# An antibody Fv against the helix and strand edge of a DUF1330 protein

An isoleucine on a helix of the target, a DUF1330 domain-containing protein from Roseobacteraceae, sits where the antibody's two chains meet, with side chains from both gathered around it. Every structure here, and every gain, loss or lack of change in binding, comes from calculation rather than experiment.

Target sequence: MTAFVIFQEDIHDPIAFETYKNMSPASIKKYGGQFVVRGGQIDVLEGDFAHERVVVIAFPDRSAAHGWYNSVDYAEAKDLRKSISSGAAIVVATLS

Starting Fv: VH: QVQLQQPGADLVRPGVSVKLSCKASGYTLTNVWINWVKQRPGQGLEWIGMINLRKGRTRLSQKFKDKATLTVDKSSSTAYMQLSSPTSEDSAVYYCARYHIDKHRFDYWGQGTLVTVSA VL: DIVLTQSPASLTVSLGQRATISCRASKSVILGGLNFMEWYQQKPGQPPKLLIYRASNLASGIPARFSGSGSRTDFTLTINPVEADDVATYYCQQIGEYPYTFGGGTKLEIK

Modelled complex:
């Protein structure tokens, strides 16, 4: 059952973050992930949405999403991302 | 399309702080950092610092830490740079330039503001 | 701070010829395997215009006769063939390490 990893991010160092963007796709692909949203324009329809950037990655299932996030393949990129940005990362499942 | 609007000139008396503006327009204003660059007449370019347009996070060159203060007004999408205690050394053209994290670096520049500090 | 040394300071070439501009950094500008060197063209009374980003990528709307090469500390901007519209000053800029710094510029003249 498909799962989504959703990042909501505020970026502290834009140049270093560009390096992260170059690093991360390889491990995502290895675990069957595909970008659905990668920093697209945000139109706030209601309420306050505090974060500047949203990323949505589809994985084959929740196990693949968790496997990727905790993998050695992602670790270096993950450490960089966390050192130069703040926000939240969640996994949500779908029924389809 | 993105535009960065700067006033063309500002005449400043020594010691009287001046606040330069850079108004961003366009519909892709998230993930944008406004950078400020100084160019003295007939000389090269010097990076002052940058500010995130939506969040106000800043990074400033050490050389300018006591000279420049960067701020934003989110409601008007306007970045500001205040020059404290201006001297003749501060007479220059000051550019603002956009960096968008998902686009090209410094892909849009304002036309620059000529600051002249009179004796 | 990373110092960028451009050479030559000025360059005179004939129309249709090749112009080559060098930028040498005092320290590597590699961050995460990417070369953070930019090239700009500036004409009098105008802001700088981005030509090349990350050492070798042509910016949008820039003619293919502009190209960039190099890595780590040694970078080159090539204009081939040179056209009349290319009369300008050219700057390199590193953005791999704070503070970002520019080269001293190279003036290109024709004839």
């Amino acid at each position: 059952m498909t799962a989504f990893v959703i990042f909501q991010e505020d970026i502290h160092d834009p140049i270093a973050f560009e390096t992260y963007k170059n690093m991360s796709p390889a491990s995502i692909k290895k675990y069957g992930g595909q970008f659905v949203v990668r920093g697209g324009q945000i139109d706030v329809l209601e309420g306050d949405f505090a974060h500047e950037r949203v990323v949505v990655i589809a994985f084959p299932d929740r196990s693949a999403a968790h496997g990727w996030y905790n993998s050695v393949d992602y670790a270096e990129a993950k450490d960089l991302r966390k050192s130069i940005s703040s926000g939240a990362a969640i996994v949500v499942a779908t029924l389809s | 399309q993105v535009q960065l609007q700067q006033p063309g000139a500002d005449l400043v008396r020594p010691g009287v702080s001046v606040k330069l503006s850079c108004k961003a327009s366009g519909y892709t204003l998230t993930n944008v950092w406004i950078n400020w660059v100084k160019q003295r007449p007939g000389q090269g370019l010097e990076w002052i610092g940058m500010i995130n347009l939506r969040k106000g996070r800043t990074r400033l060159s050490q050389k300018f830490k006591d000279k420049a203060t960067l701020t934003v007004d989110k409601s008007s999408s306007t970045a500001y740079m205040q020059l404290s205690s201006p001297t003749s050394e501060d007479s220059a053209v000051y550019y603002c330039a956009r960096y968008h994290i998902d686009k090209h670096r410094f892909d849009y520049w304002g036309q620059g503001t000529l600051v002249t500090v009179s004796a | 701070d990373i110092v960028l040394t451009q050479s030559p300071a000025s360059l005179t070439v004939s129309l249709g010829q090749r112009a080559t501009i060098s930028c040498r950094a005092s320290k590597s500008v590699i961050l995460g395997g990417l070369n953070f060197m930019e090239w700009y063209q500036q004409k009098p009374g105008q802001p700088p215009k981005l030509l090349i980003y990350r050492a070798s990528n042509l910016a949008s709307g820039i003619p293919a006769r502009f190209s960039g090469s190099g890595s780590r500390t040694d970078f080159t901007l090539t204009i081939n063939p040179v056209e009349a519209d290319d009369v300008a000053t050219y700057y390199c800029q590193q953005i791999g390490e704070y503070p970002y710094t520019f080269g001293g510029g190279t003036k290109l003249e024709i004839k």

Numbering is sequential along each chain. The isoleucine is target Ile15, and its helix also presents Pro14, Glu18, Lys21 and Asn22. The light chain lies mainly along this helix, while the heavy chain also reaches the target's His12 loop and the strand bearing Glu52 and Arg53.

## Asp10, His12 and the start of the helix

The first design changes heavy-chain lysine 55 to tryptophan, and predicted affinity falls sharply. The lysine forms a salt bridge with target Asp10 and a hydrogen bond to the backbone of Ala50. With tryptophan, the complex cannot be modelled reliably. A bulky, uncharged ring is probably a poor substitute in this polar spot, and the starting design stays.

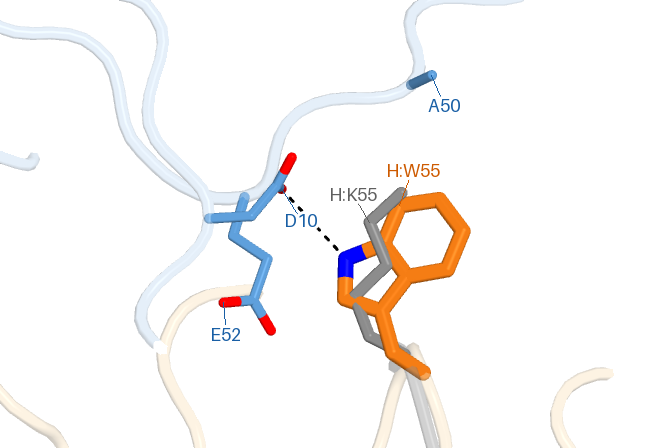
Heavy-chain lysine 55 to tryptophan near target Asp10, Ala50 and Glu52, with the old side chain gray, the new one orange and target residues blue. Only one of the repeated predictions is pictured each time, with dashes for its possible hydrogen bonds; a bond that most other predictions lack is treated as absent in the text.

Changing light-chain phenylalanine 36 to methionine and tyrosine 100 to arginine leaves predicted affinity about level. Both aromatic rings lie against target Ile15. Arg100 keeps that contact, presumably through its aliphatic stem, whereas Met36 only grazes Glu18. Neither ring appears essential, but the pair is not kept.

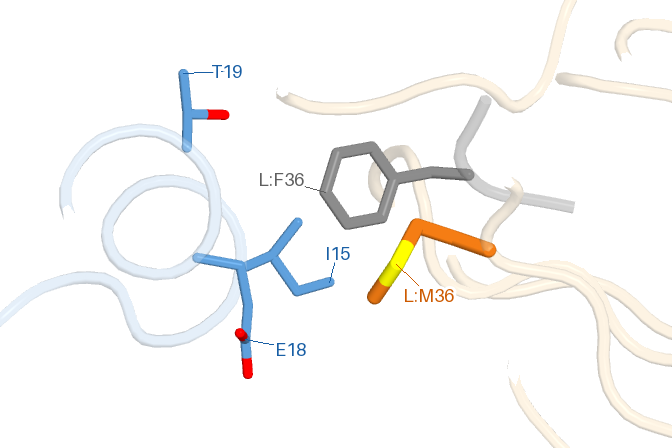
Light-chain phenylalanine 36 to methionine, with target Ile15, Glu18 and Thr19.

Heavy-chain arginine 57 to isoleucine, with light-chain tyrosine 98 to asparagine and tyrosine 100 to tryptophan, is predicted to impair binding severely. The original residues hydrogen-bond to target His12, hydrogen-bond to Asp13 and rest on Ile15, respectively. No dependable model of the new complex emerges. Lost hydrogen bonds or the extra bulk could be responsible, and all three changes are dropped.

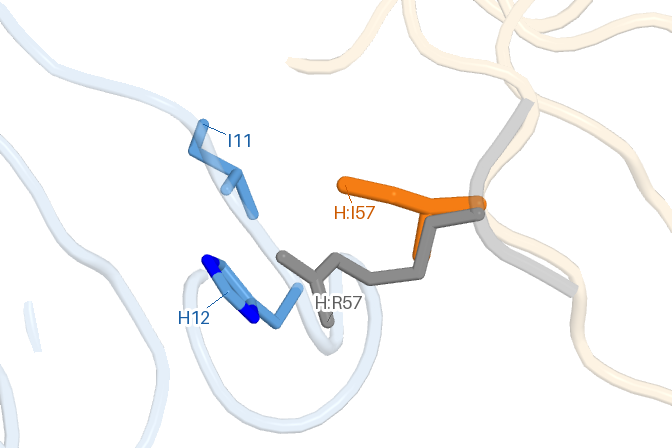
Heavy-chain arginine 57 to isoleucine, beside target Ile11 and His12.

## The strand edge at Glu52

With heavy-chain threonine 30 to arginine, predicted affinity rises. Threonine hardly reaches target Glu52, but arginine lies along Ile42 and Glu52 and hydrogen-bonds to the backbone of Phe49 and His51. Its length and its hydrogen-bond donors seem well matched to this loop's carbonyls. Nearby, heavy-chain Arg54 gains a salt bridge to Glu52 as heavy-chain Asn52 loses its hydrogen bond there. This becomes the best design so far.

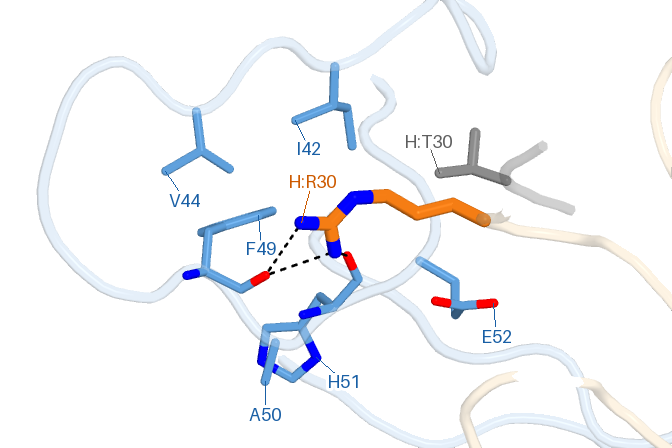
Heavy-chain threonine 30 to arginine, among target Ile42, Phe49, His51 and Glu52.

## Along the helix

The next design combines heavy-chain isoleucine 101 to phenylalanine with light-chain glycine 96 to valine and tyrosine 98 to arginine. Predicted affinity falls a long way. Phe101 keeps the isoleucine's contacts with target Ile11, Pro14 and Phe17 and adds Glu18, Lys21 and Arg53, while Val96 makes no lasting contact. Arg98 forms a salt bridge with Asp13 but gives up the tyrosine's packing on that residue and Ile15, along with a hydrogen bond to the Ile15 backbone. Heavy-chain Arg59 loses its own bridge to Asp13. Either crowding at 101 or disruption around Asp13 might explain the fall, and nothing is kept.

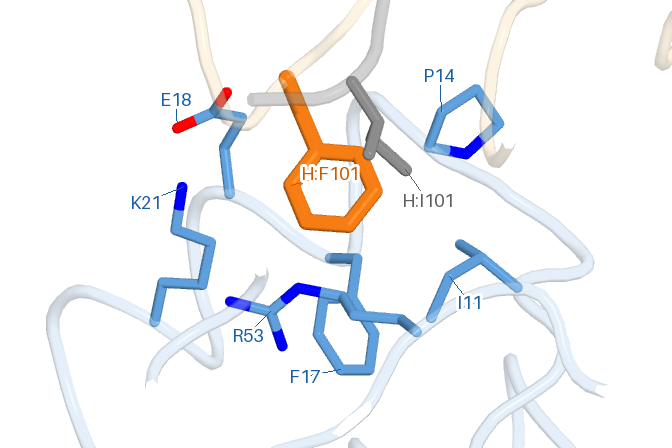
Heavy-chain isoleucine 101 to phenylalanine, with target Ile11, Pro14, Phe17 and Lys21.

Three light-chain changes, glycine 32 to glutamine, phenylalanine 36 to tyrosine and tyrosine 100 to leucine, are together predicted to improve binding. Where glycine offers only a backbone hydrogen bond to target Asn22, glutamine spreads over Thr19, Asn22 and Met23. Phe36 by now rests on Glu18, and tyrosine keeps that contact while adding hydrogen bonds to Glu18 and Asn22. Leu100 still covers Ile15. Better engagement of the helix's polar face is a plausible cause, though no one change can take the credit. All three go forward.

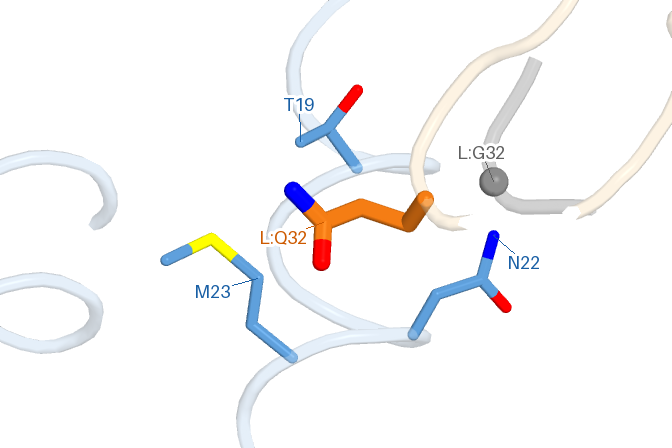
Light-chain glycine 32 to glutamine, against target Thr19, Asn22 and Met23.

Heavy-chain isoleucine 101 to valine makes no appreciable difference to predicted affinity. The shorter side chain keeps target Ile11 and lets go of Pro14 and Phe17, and the backbone hydrogen bond to Lys21 survives. The isoleucine's extra reach apparently counts for little, but it stays.

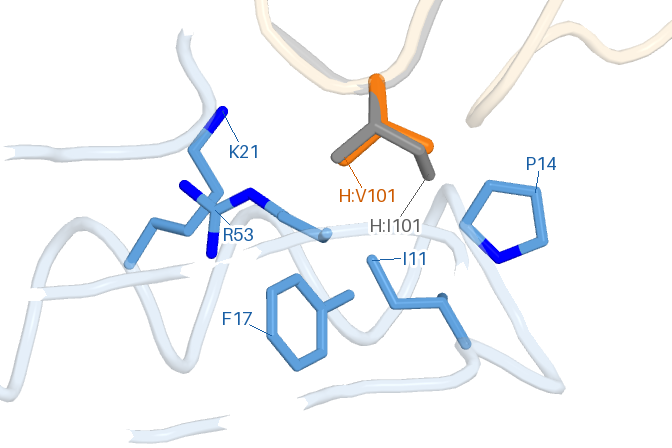
Heavy-chain isoleucine 101 to valine, near target Ile11, Pro14, Phe17 and Lys21.

When light-chain glycine 96 goes to alanine and glutamate 97 to aspartate, predicted affinity rises. Both positions only skim target Ile15, before and after, so their contacts do not explain the gain. Elsewhere, light-chain Leu31 picks up Glu18 and Asn22, and heavy-chain His104 settles against Lys21. Alanine may steady the loop by limiting its backbone freedom. The pair joins the best design so far.

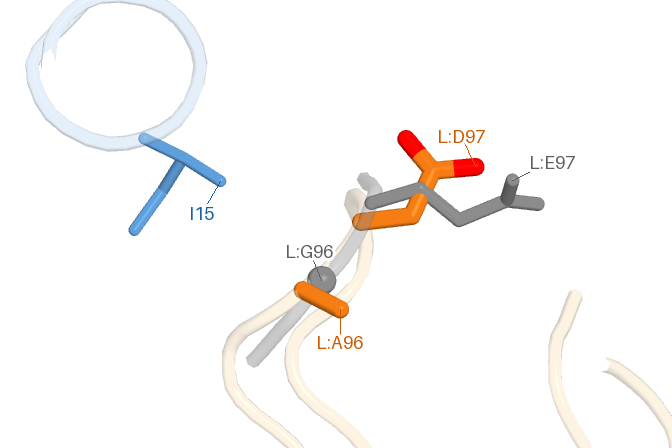
Light-chain glycine 96 to alanine and glutamate 97 to aspartate, near target Ile15.

On this new background, heavy-chain isoleucine 101 to valine again leaves predicted affinity essentially unchanged. Valine retains target Ile11, loses Pro14 and Phe17, and bonds to Lys21 through its backbone. Either branched side chain seems adequate, and isoleucine remains.

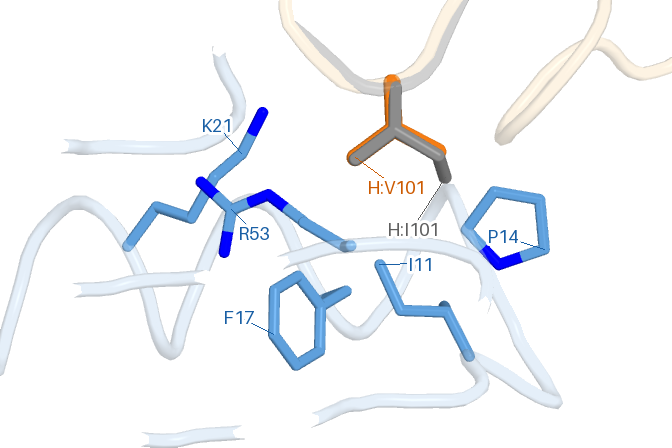
Heavy-chain isoleucine 101 to valine, with target Ile11, Pro14, Phe17 and Lys21.

## The strand and the helix together

Returning heavy-chain arginine 30 to threonine, light-chain glutamine 32 to glycine and light-chain tyrosine 36 to phenylalanine is predicted to impair binding greatly. The hydrogen bonds to the backbone of target Phe49 and His51 disappear, as do the glutamine's cover of the helix and the tyrosine's bonds to Glu18 and Asn22. The interface thins at both ends, which supports the value of these three residues as a group. They stay in place.

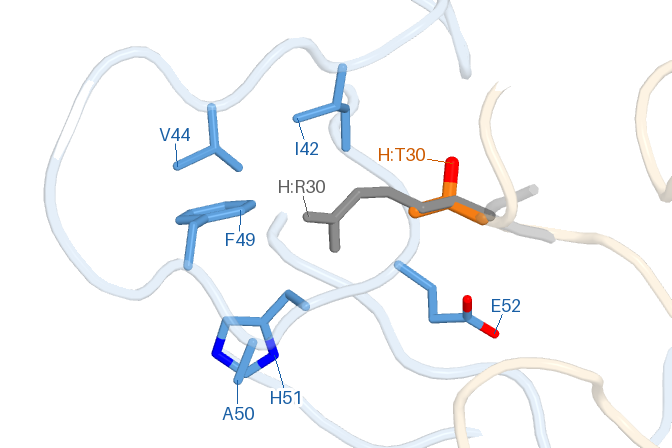
Heavy-chain arginine 30 to threonine, among target Ile42, Phe49, His51 and Glu52.

Predicted affinity falls steeply with heavy-chain asparagine 52 to arginine, lysine 55 to histidine and aspartate 102 to glutamine. Arg52 gains a salt bridge to target Glu52, but His55 loses the lysine's hydrogen bond to the Ala50 backbone. Gln102 trades salt bridges with Lys21 and Arg53 for hydrogen bonds to Arg53 and the backbone of Arg38 and Gly39. Removing an acid from between two basic residues is probably costly, although this is also the second design to fare badly without Lys55. The set is discarded.

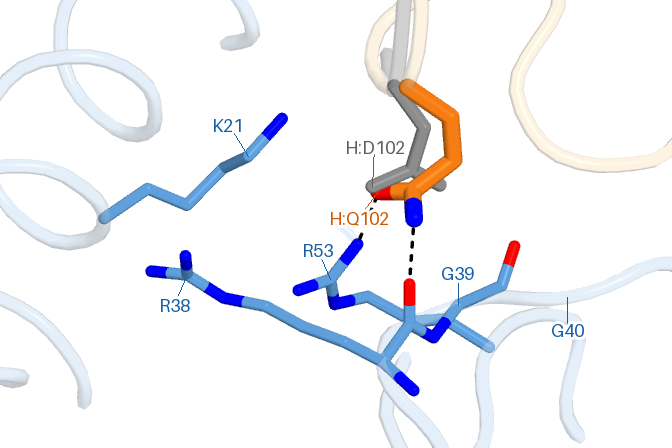
Heavy-chain aspartate 102 to glutamine, with target Lys21, Arg38, Gly39 and Arg53.

## Around Glu18 and Ile15

Heavy-chain histidine 104 to glycine is predicted to improve binding. Histidine presses against target Glu18 and Lys21 and hydrogen-bonds to both, while glycine scarcely meets Glu18. In the new model, heavy-chain Tyr99 hydrogen-bonds to Glu18 and light-chain Leu34 rests on Asn22. The histidine may have been getting in its neighbours' way, or glycine may let the loop adopt a more comfortable shape. The change is carried forward.

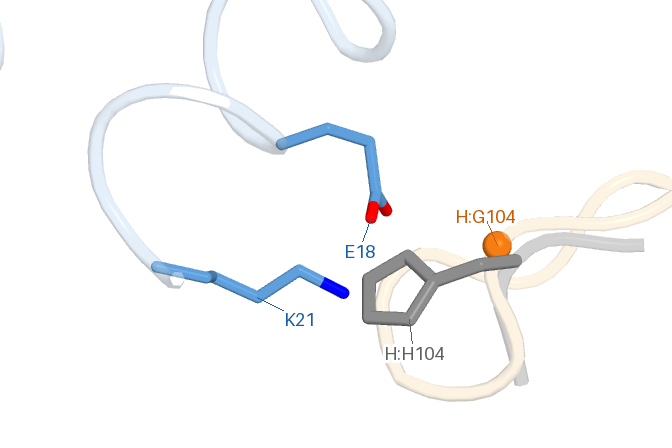
Heavy-chain histidine 104 to glycine, beside target Glu18 and Lys21.

Taking light-chain aspartate 97 back to glutamate neither raises nor lowers predicted affinity noticeably. Both acids sit at the fringe of target Ile15. This suggests that Ala96 supplied the earlier gain from that pair, though the background has since changed. Asp97 is retained.

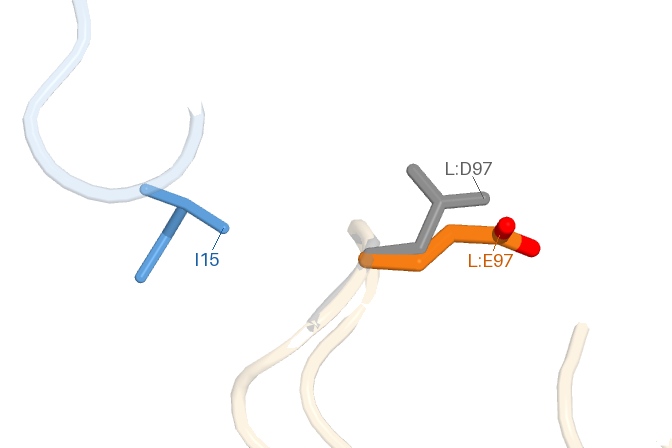
Light-chain aspartate 97 to glutamate, near target Ile15.

For light-chain tyrosine 36 to lysine, predicted affinity falls. Lysine makes a salt bridge with target Glu18, but the ring's packing and the hydrogen bond to Asn22 are gone, and light-chain Leu31 also loses its backbone bond to Asn22. One charge pair seems not to replace a side chain that ties two turns of the helix together. Tyrosine stays.

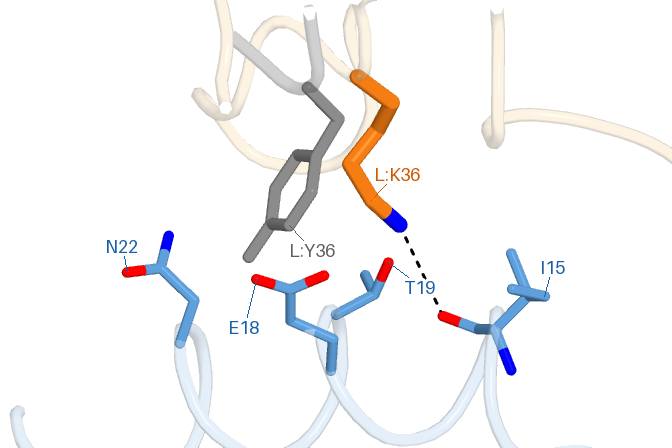
Light-chain tyrosine 36 to lysine, with target Ile15, Glu18, Thr19 and Asn22.

## Glu52 and the His12 loop

Heavy-chain asparagine 31 to glycine, paired with light-chain isoleucine 95 to valine, holds predicted affinity about steady. Gly31 keeps the hydrogen bond from its backbone to target Glu52 while shedding the asparagine's side-chain contacts with Glu52 and Arg53. Position 95 is marginal to Ile15 either way. The main chain may be what matters at 31, and neither change is adopted.

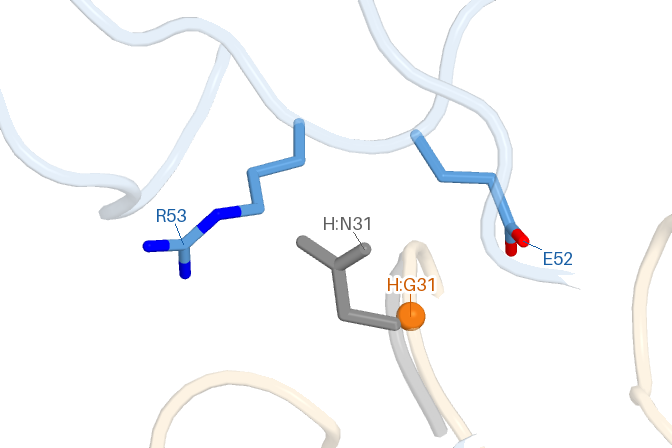
Heavy-chain asparagine 31 to glycine, next to target Glu52 and Arg53.

Heavy-chain asparagine 52 to histidine and arginine 57 to methionine, with light-chain alanine 96 to leucine, are predicted to impair binding. His52 gains a hydrogen bond to target Glu52, and Met57 lies against His12 without the arginine's hydrogen bond. Leu96 remains peripheral to Ile15, yet light-chain Leu31 and Gln32 lose their hold on Asn22. The lost bond to His12 or a displaced light chain could account for the result, and the changes are not kept.

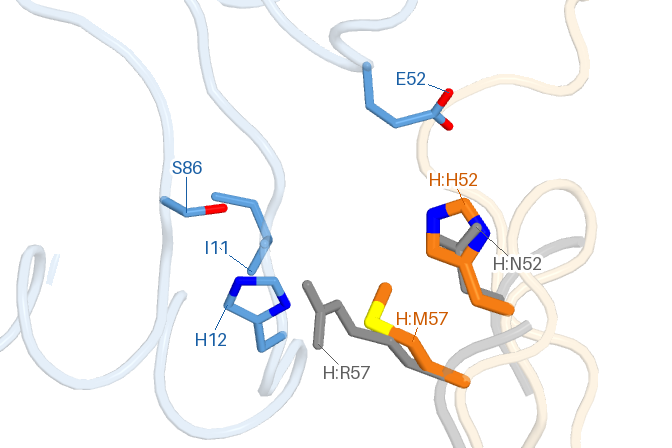
Heavy-chain arginine 57 to methionine and asparagine 52 to histidine, with target Ile11, His12 and Glu52.

## What this surface asks of a binder

The best design overall carries heavy-chain Arg30 and Gly104 and light-chain Gln32, Tyr36, Ala96, Asp97 and Leu100. Its predicted affinity is far above that of the start, and its interface is modelled with confidence.

Final Fv: VH: QVQLQQPGADLVRPGVSVKLSCKASGYTLRNVWINWVKQRPGQGLEWIGMINLRKGRTRLSQKFKDKATLTVDKSSSTAYMQLSSPTSEDSAVYYCARYHIDKGRFDYWGQGTLVTVSA VL: DIVLTQSPASLTVSLGQRATISCRASKSVILQGLNYMEWYQQKPGQPPKLLIYRASNLASGIPARFSGSGSRTDFTLTINPVEADDVATYYCQQIADYPLTFGGGTKLEIK

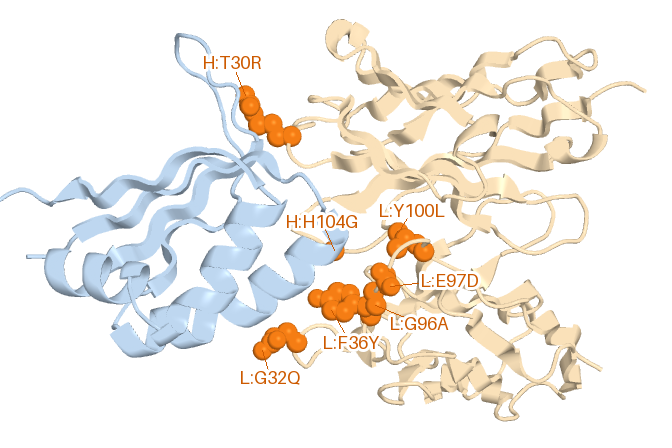
The final complex, with the target pale blue, the binder pale orange and side chains that differ from the start as orange spheres.

The predictions favor a nonpolar centre held between polar edges. Target Pro14 and Ile15 are covered by heavy-chain Trp33, Met50 and Tyr99 and light-chain Tyr98 and Leu100, and a branched aliphatic residue at heavy-chain 101 suffices for Ile11. At the strand edge, the models favor long, basic side chains that reach the backbone from Phe49 to His51, as heavy-chain Arg30 and Lys55 do. On the helix, they favor a tyrosine at light-chain 36 linking Glu18 to Asn22, with glutamine at 32 alongside and glycine at heavy-chain 104.

With less certainty, because they were changed only in combinations, the predictions favor keeping heavy-chain Arg57 against target His12, light-chain Tyr98 against Asp13, heavy-chain Asp102 facing Arg53, and a small residue at light-chain 96. They argue against tryptophan at heavy-chain 55 and against giving up a well-seated tyrosine for a salt bridge. Extra contacts are no guarantee of a gain, and beside Glu18 and Lys21 the higher predicted affinity comes from removing a side chain.